# Minibinder against the archaeal endonuclease Nob1: a design review

The target is Nob1, an endoribonuclease from the archaeon *Ignisphaera*, and the sequence used may be one domain of it. The binder is a 73-residue helical minibinder.

The site poses a mixed chemical problem. Two stretches of target helix offer a largely nonpolar surface (P39, I42, M56, A57, V60) interrupted by charge at E43 and K46 and by the small residues A49, S50 and G53. Beside them run two loop segments, L2 to F4 and V63 to V65, which bring acidic side chains (D3, E64) and exposed backbone. A binder has to cover the greasy patches without stranding the polar groups between them.

Target sequence: MLDFDIRCEAQERVLVLDTAAFLAGLQLHIYGHRLVTVPRVIEEVKDEASVRGLEMALTVNRVEVVEPKKEYREQARSIAKDVGSLTKLSETDLDVLALALQLRDVGCRVVVVTDDYSLQNTVALIGIEFQPVKSTGIKRPRLFRKSLNTS

Starting binder sequence: DDFYKYLDDPEKMFELMLEYIKENGVDLSPPIGNAILIIIILVRSGASKELIEFLLEQFFILVEEEKKQQENQ

Predicted starting complex, target first:
């Protein structure tokens, strides 16, 4: 469909967001960092996005959405199989891993943002940095907590 | 230019969005391409009509902003 070759300046720090990172609203609170994610994350958040359309509109220019190339999807599955995590990673996790591999190959300094232990372990074993969503210094958005408490 | 007929048709929506930027004399820039991709993913996934309509409004604003920028360059 759209064919964009993503590029990085040498060692440009790029944060790859999984679904939980996206739902926590990192893209609305982190500035000065290049944020990327995969189409499957957008698919997974569609119901929340329908409720919070304004937040989704603010996201459109803050997060790049990149379809991983087939060769990196294949590499991601092979790596997950070799390290024993294939059955523990969702299709979305595999796409996140694939995008991380692709970005590393083009020279980015990749950080995968995820609380999923299996994904964290997988990326760490192949030398890709990760950061837990809870460790970004961003608490759950006050709007979400206030809604839950006042309902 | 009848986007609201095709809120559940990603291929037609994509055609209309590309025609819209062409008719406005705007190049397919990375920001516009990213907005198109997000909207098409959501159309394909069956996101609510209200969300798609809201995001289309943002897409139209983005195209108008890019048009003004390109005319001044």

In the starting design, binder helix 2 crossed the middle of the site. Its N34 side chain hydrogen-bonded to the backbone of target V60, V63 and V65, while I41 and L42 covered the region around I42. Helix 3 placed L51, F54, L55 and Q58 along target residues A49 to A57. F14 and L28 touched target L2.

Every structure and every outcome below was computed; none of these proteins was made or tested, so the binding effects are predictions.

## Step 1: S48M

S48 sat in the loop between binder helices 2 and 3. It hydrogen-bonded to target S50 through its backbone and also through its side chain. The substitution underperformed in silico by a wide margin, and the starting design remained the incumbent. The model gave no placement of M48 reliable enough to read contacts from. Methionine lacks serine's hydroxyl, which may have contributed to the predicted loss.

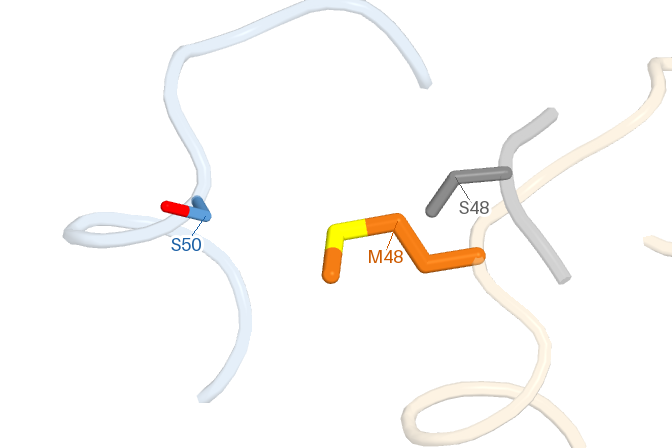
Close-up of S48M near target S50, with the old side chain in gray, the new one in orange and the target in blue. These views use one predicted model apiece and draw its polar contacts as dashes; some don't hold up in repeat predictions, and the text doesn't count them.

## Step 2: L42I + L55M

L42, on helix 2, rested against target I42 and K46; L55, on helix 3, lay against M56 and A57. The pair was inferior by the score, so the incumbent stayed. I42 of the binder only grazed the two target residues that L42 had covered, whereas M55 kept both of its contacts. Nearby, L51 lost S50 and M56, while A35, I38 and A47 each picked up a contact. The weakened nonpolar contact at position 42 is a plausible cause, but the two substitutions were not separated.

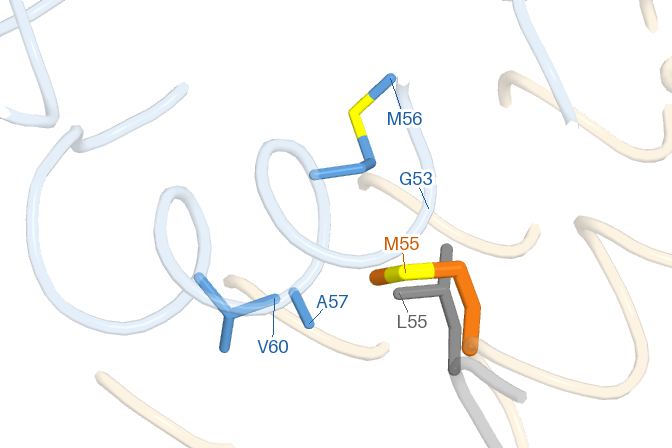
Close-up of L55M beside target G53, M56, A57 and V60.

## Step 3: P30V

P30, at the start of helix 2, made only faint contact with target F4. Replacing it with valine was computed to be unfavorable, and the incumbent was kept. Yet V30 touched more of the target than the proline had, reaching both F4 and E64. The contacts therefore do not explain the predicted loss.

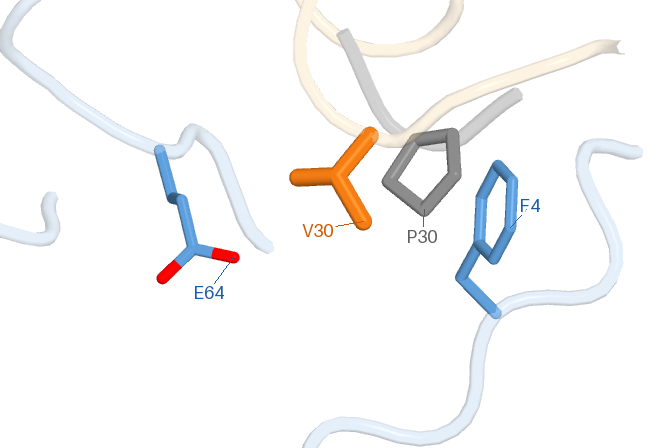
Close-up of P30V beside target F4 and E64.

## Step 4: G33A + F54L

G33, on helix 2, lightly touched target L2 and F4. F54, on helix 3, covered G53, L54 and A57. Together the two substitutions outperformed the incumbent in silico, and the double variant replaced it. A33 made firmer contact with L2 and F4, while L54 of the binder kept only G53. Elsewhere Q58 gained V60 and L55 lost M56. The added methyl group at position 33 suits a nonpolar neighborhood and may have helped, but the predicted gain belongs to the pair.

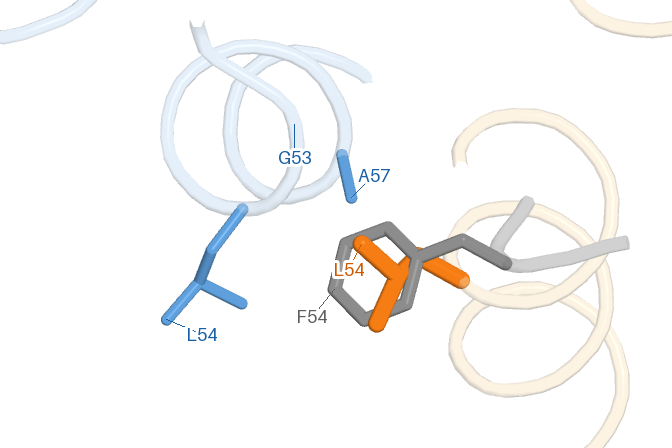
Close-up of F54L beside target G53, L54 and A57.

## Step 5: L55V

In the new incumbent, L55 still lay against target A57. Trimming it to valine, with nothing else changed, was a predicted loss, and the incumbent stood. V55 held A57 and even added V60, although L42 lost its contact with K46. Valine is smaller than leucine, so it may have filled the space less well despite the extra neighbor.

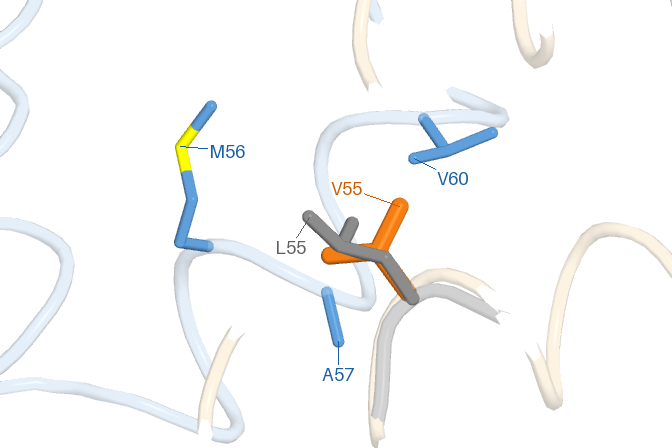
Close-up of L55V beside target M56, A57 and V60.

## Step 6: S45A + Q58E

S45, near the end of helix 2, rested against target K46. Q58, on helix 3, touched A57 and V60. The pair scored level with the incumbent, which was retained. Both new side chains, A45 and E58, kept the contacts of the old ones. That fits the flat result: neither the serine hydroxyl nor the glutamine amide had been making a hydrogen bond to the target in this model.

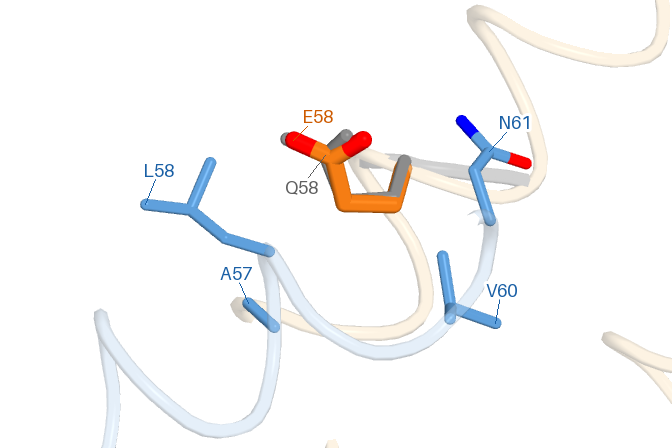
Close-up of Q58E beside target A57, L58, V60 and N61.

## Step 7: A35N + I41K

A35, on helix 2, brushed target V60. I41, further along the same helix, was better buried, against P39, I42 and E43. The double substitution was far inferior by the score, and the incumbent was unchanged. Neither new side chain could be placed with confidence, so there are no new contacts to report. Both changes put a polar group where a nonpolar one had been; that may have been costly, though the pair does not show which mattered more.

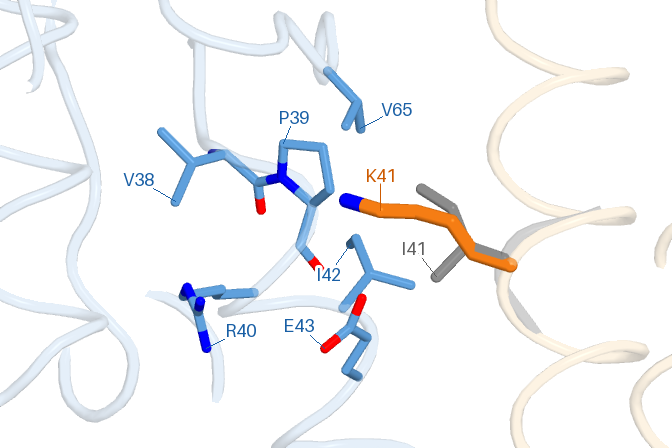
Close-up of I41K, laid onto the earlier design's pose, beside target V38, P39, R40, I42, E43 and V65.

## Step 8: S48A + L55T

S48 held its backbone hydrogen bond to target S50, and L55 lay against A57. This pair underperformed heavily in silico, leaving the incumbent in place. A48 had no lasting contact with the target, while T55 still touched A57. I41 also lost E43 and L42 lost K46, against small gains by A35 and A47. The missing hydrogen bond at the loop is one likely contributor, but the effects of the two substitutions cannot be divided.

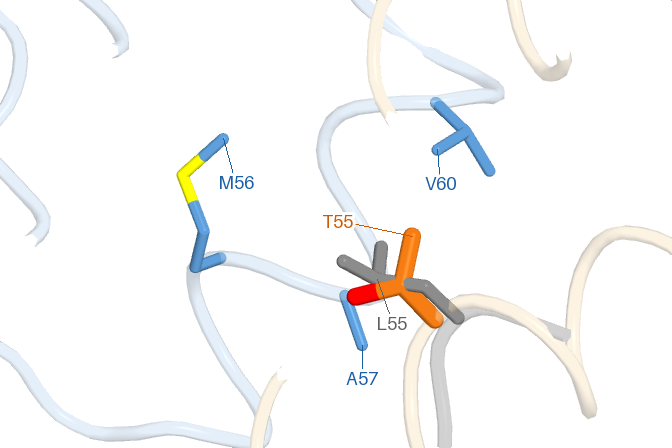
Close-up of L55T beside target M56, A57 and V60.

## Step 9: S45D

S45 was again in contact with target K46. Aspartate, introduced alone, was computed to be strongly unfavorable, and the incumbent held. Rather than pairing with the lysine, D45 was modelled close to E43, and I41 lost its contact with that same glutamate. Repulsion between two negative charges is the probable reason.

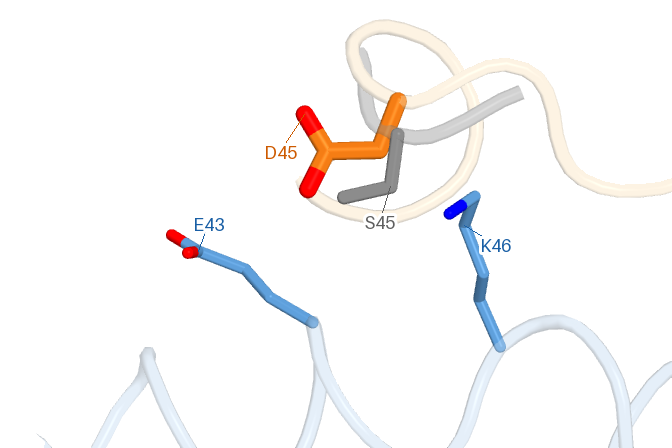
Close-up of S45D beside target E43 and K46.

## Step 10: L42Q + A47P

L42 covered target I42 and K46, while A47, in the following loop, only skimmed K46 and S50. The combination brought a large predicted loss, and the incumbent was not replaced. The model did not settle either new residue well enough to describe its contacts. Glutamine is a poor substitute for leucine against a nonpolar neighbor, which may account for part of the result; the share due to proline is unknown.

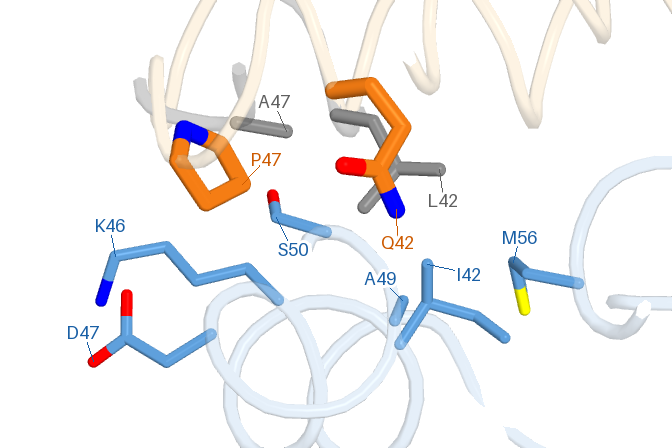
Close-up of L42Q and A47P, laid onto the earlier design's pose, beside target I42, K46, D47, A49, S50 and M56.

## Step 11: L37K

L37, on helix 2, rested against target V65, close to the acidic loop edge. Changed on its own to lysine, it was superior by the score, and the variant became the incumbent. K37 formed a salt bridge with D3, hydrogen-bonded through its side chain to the backbone of V65, and lay along L2. L55 regained M56, while Q58 lost V60. The attraction between lysine and aspartate probably underlies much of the predicted gain.

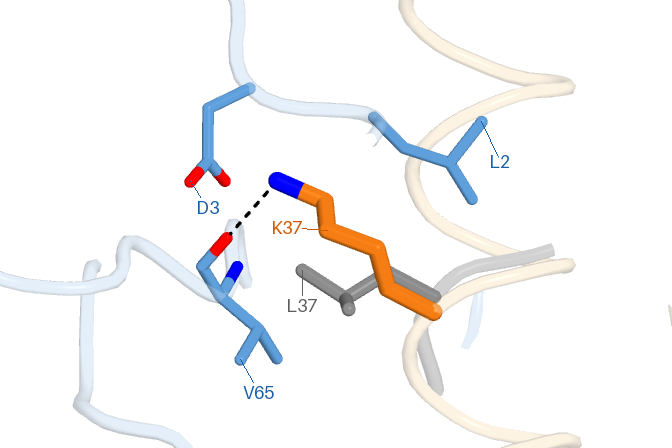
Close-up of L37K beside target L2, D3 and V65.

## Step 12: P30R + S48M

P30 still made only slight contact with target F4, and S48 kept its backbone hydrogen bond to S50. The pair was a predicted loss against the new incumbent, which stayed. R30 covered F4, formed a salt bridge with E64 and hydrogen-bonded to the backbone of D5, but it also sat near the like-charged target R34. M48 preserved the backbone hydrogen bond and leaned on S50. These contacts look at least as good as the old ones, so they do not explain the result.

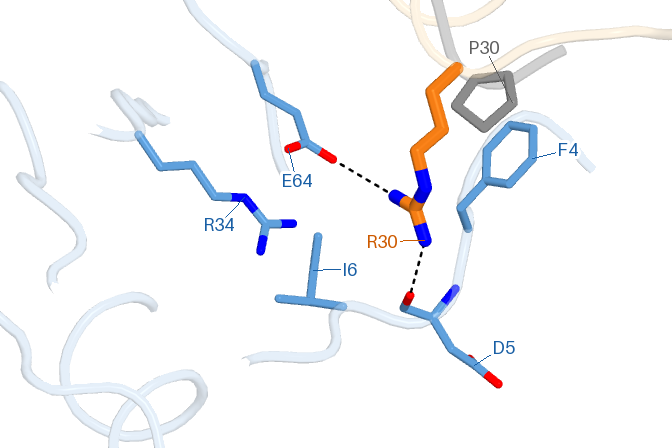
Close-up of P30R beside target F4, D5, I6, R34 and E64.

## Step 13: P30R + P31K

Here P30, with its light touch on target F4, changed together with P31, which had no steady contact. The outcome was a near tie, and the incumbent was kept. R30 made the same set of contacts: F4, the D5 backbone, the salt bridge with E64 and the uneasy proximity to R34. K31 merely brushed N61, and L55 exchanged M56 for V60. Attraction to E64 may have been offset by repulsion from R34.

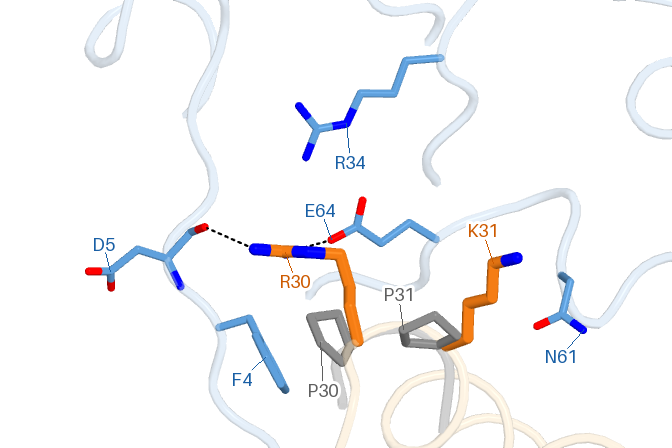
Close-up of P30R + P31K beside target F4, D5, R34, N61 and E64.

## Step 14: P30R + S45A

P30 touched target F4 weakly, and S45 rested against K46. Their joint replacement made no clear difference in silico, so the incumbent remained. R30 again combined contact with F4, the D5 backbone and E64 with a position near R34. A45 kept K46, and L55 lost M56. The same balance of charges around R30 could explain the level score.

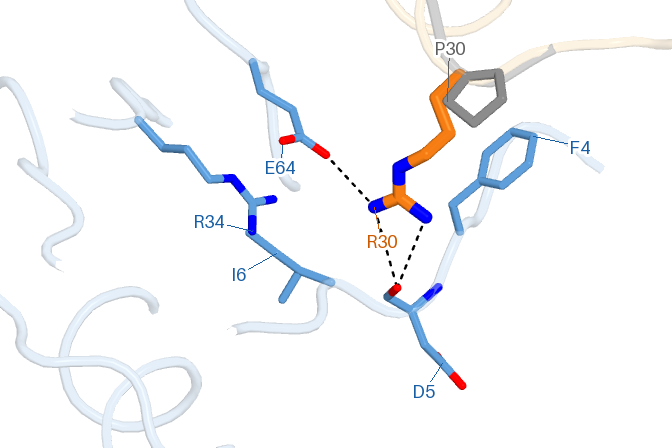
Close-up of P30R beside target F4, D5, I6, R34 and E64.

## Step 15: N34I + L51Q

N34 was the polar center of helix 2, its side chain hydrogen-bonded to the backbone of target V60, V63 and V65 while it also touched E64. L51, on helix 3, nestled against A49, S50, G53 and M56. The pair was far inferior by the score, and the incumbent survived. No dependable position emerged for I34 or Q51. Isoleucine's side chain cannot form hydrogen bonds, a likely part of the predicted loss, though L51Q may have added to it.

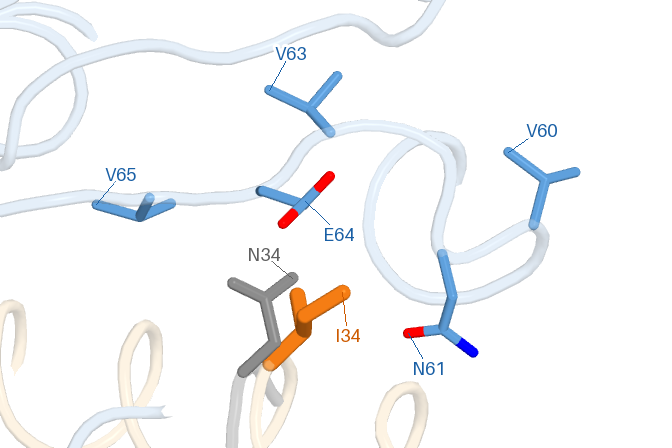
Close-up of N34I beside target V60, N61, V63, E64 and V65.

## Step 16: F14H + I38F

F14, on helix 1, touched target L2, and I38, on helix 2, touched V65. The substitutions together came out even with the incumbent, which was carried forward. H14 kept L2. F38 spread over I42, M56, T59, V60, V63 and V65, and Q58 gained V60 and a hydrogen bond to N61, while L55 lost M56. The contacts do not show why so much added surface brought no predicted gain.

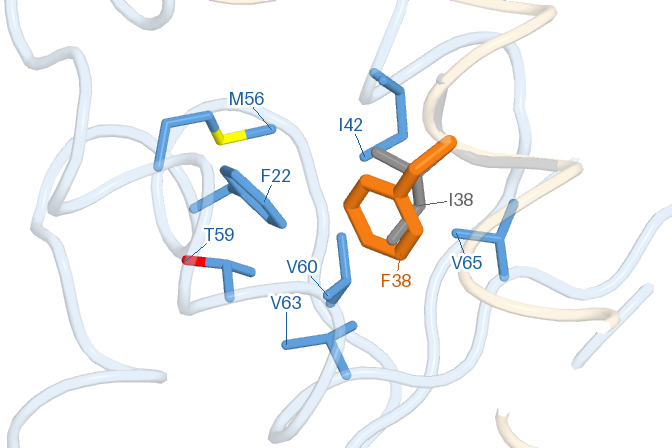
Close-up of I38F beside target F22, I42, M56, T59, V60, V63 and V65.

## The overall best

The best design was the incumbent from step 11, carrying G33A, L37K and F54L. It outperformed the starting design in silico by a wide margin.

Final binder sequence: DDFYKYLDDPEKMFELMLEYIKENGVDLSPPIANAIKIIIILVRSGASKELIELLLEQFFILVEEEKKQQENQ

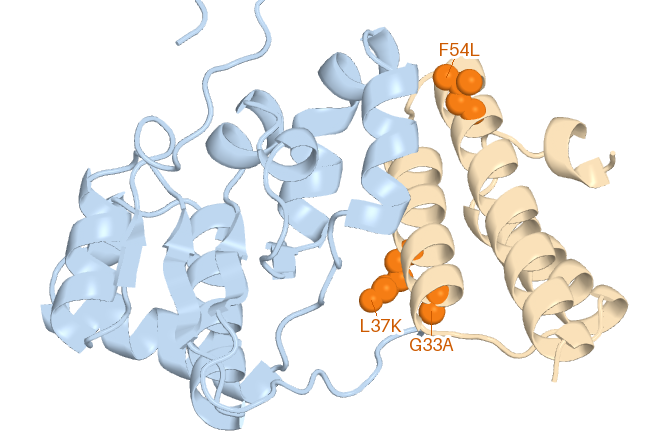
The whole final complex, with the target in pale blue, the binder in pale orange and the side chains that differ from the start as orange spheres.

## What this target wants from a binder

The predictions favored a binder whose helix 2 is nonpolar toward the target's helices and polar toward its loop edge. At position 37, lysine was the clearest lesson: tested alone, it met D3 and the V65 backbone and was predicted to improve on leucine. N34 appeared worth keeping for its hydrogen bonds to the target backbone, although its replacement was tried only alongside L51Q. Alanine at 33 and leucine at 54 were favored as a pair.

Leucine was the best choice tried at 55, where valine alone was predicted to be worse. Leucine at 42 and 51 and isoleucine at 41 also looked right for their nonpolar surroundings, but the evidence there came from paired substitutions. At 48, serine was favored: methionine alone scored far worse, and neither pair that replaced the serine did well.

Some positions were tolerant. Alanine at 45, glutamate at 58, arginine at 30, and histidine at 14 with phenylalanine at 38 all appeared in pairs that scored about level. Position 30 still had limits, since valine there was unfavorable.

The main things to avoid were negative charge at 45, near E43, and polar replacements among the buried nonpolar residues of helix 2. More contact was not a reliable guide either: V30, V55 and F38 all touched additional target residues without a predicted gain.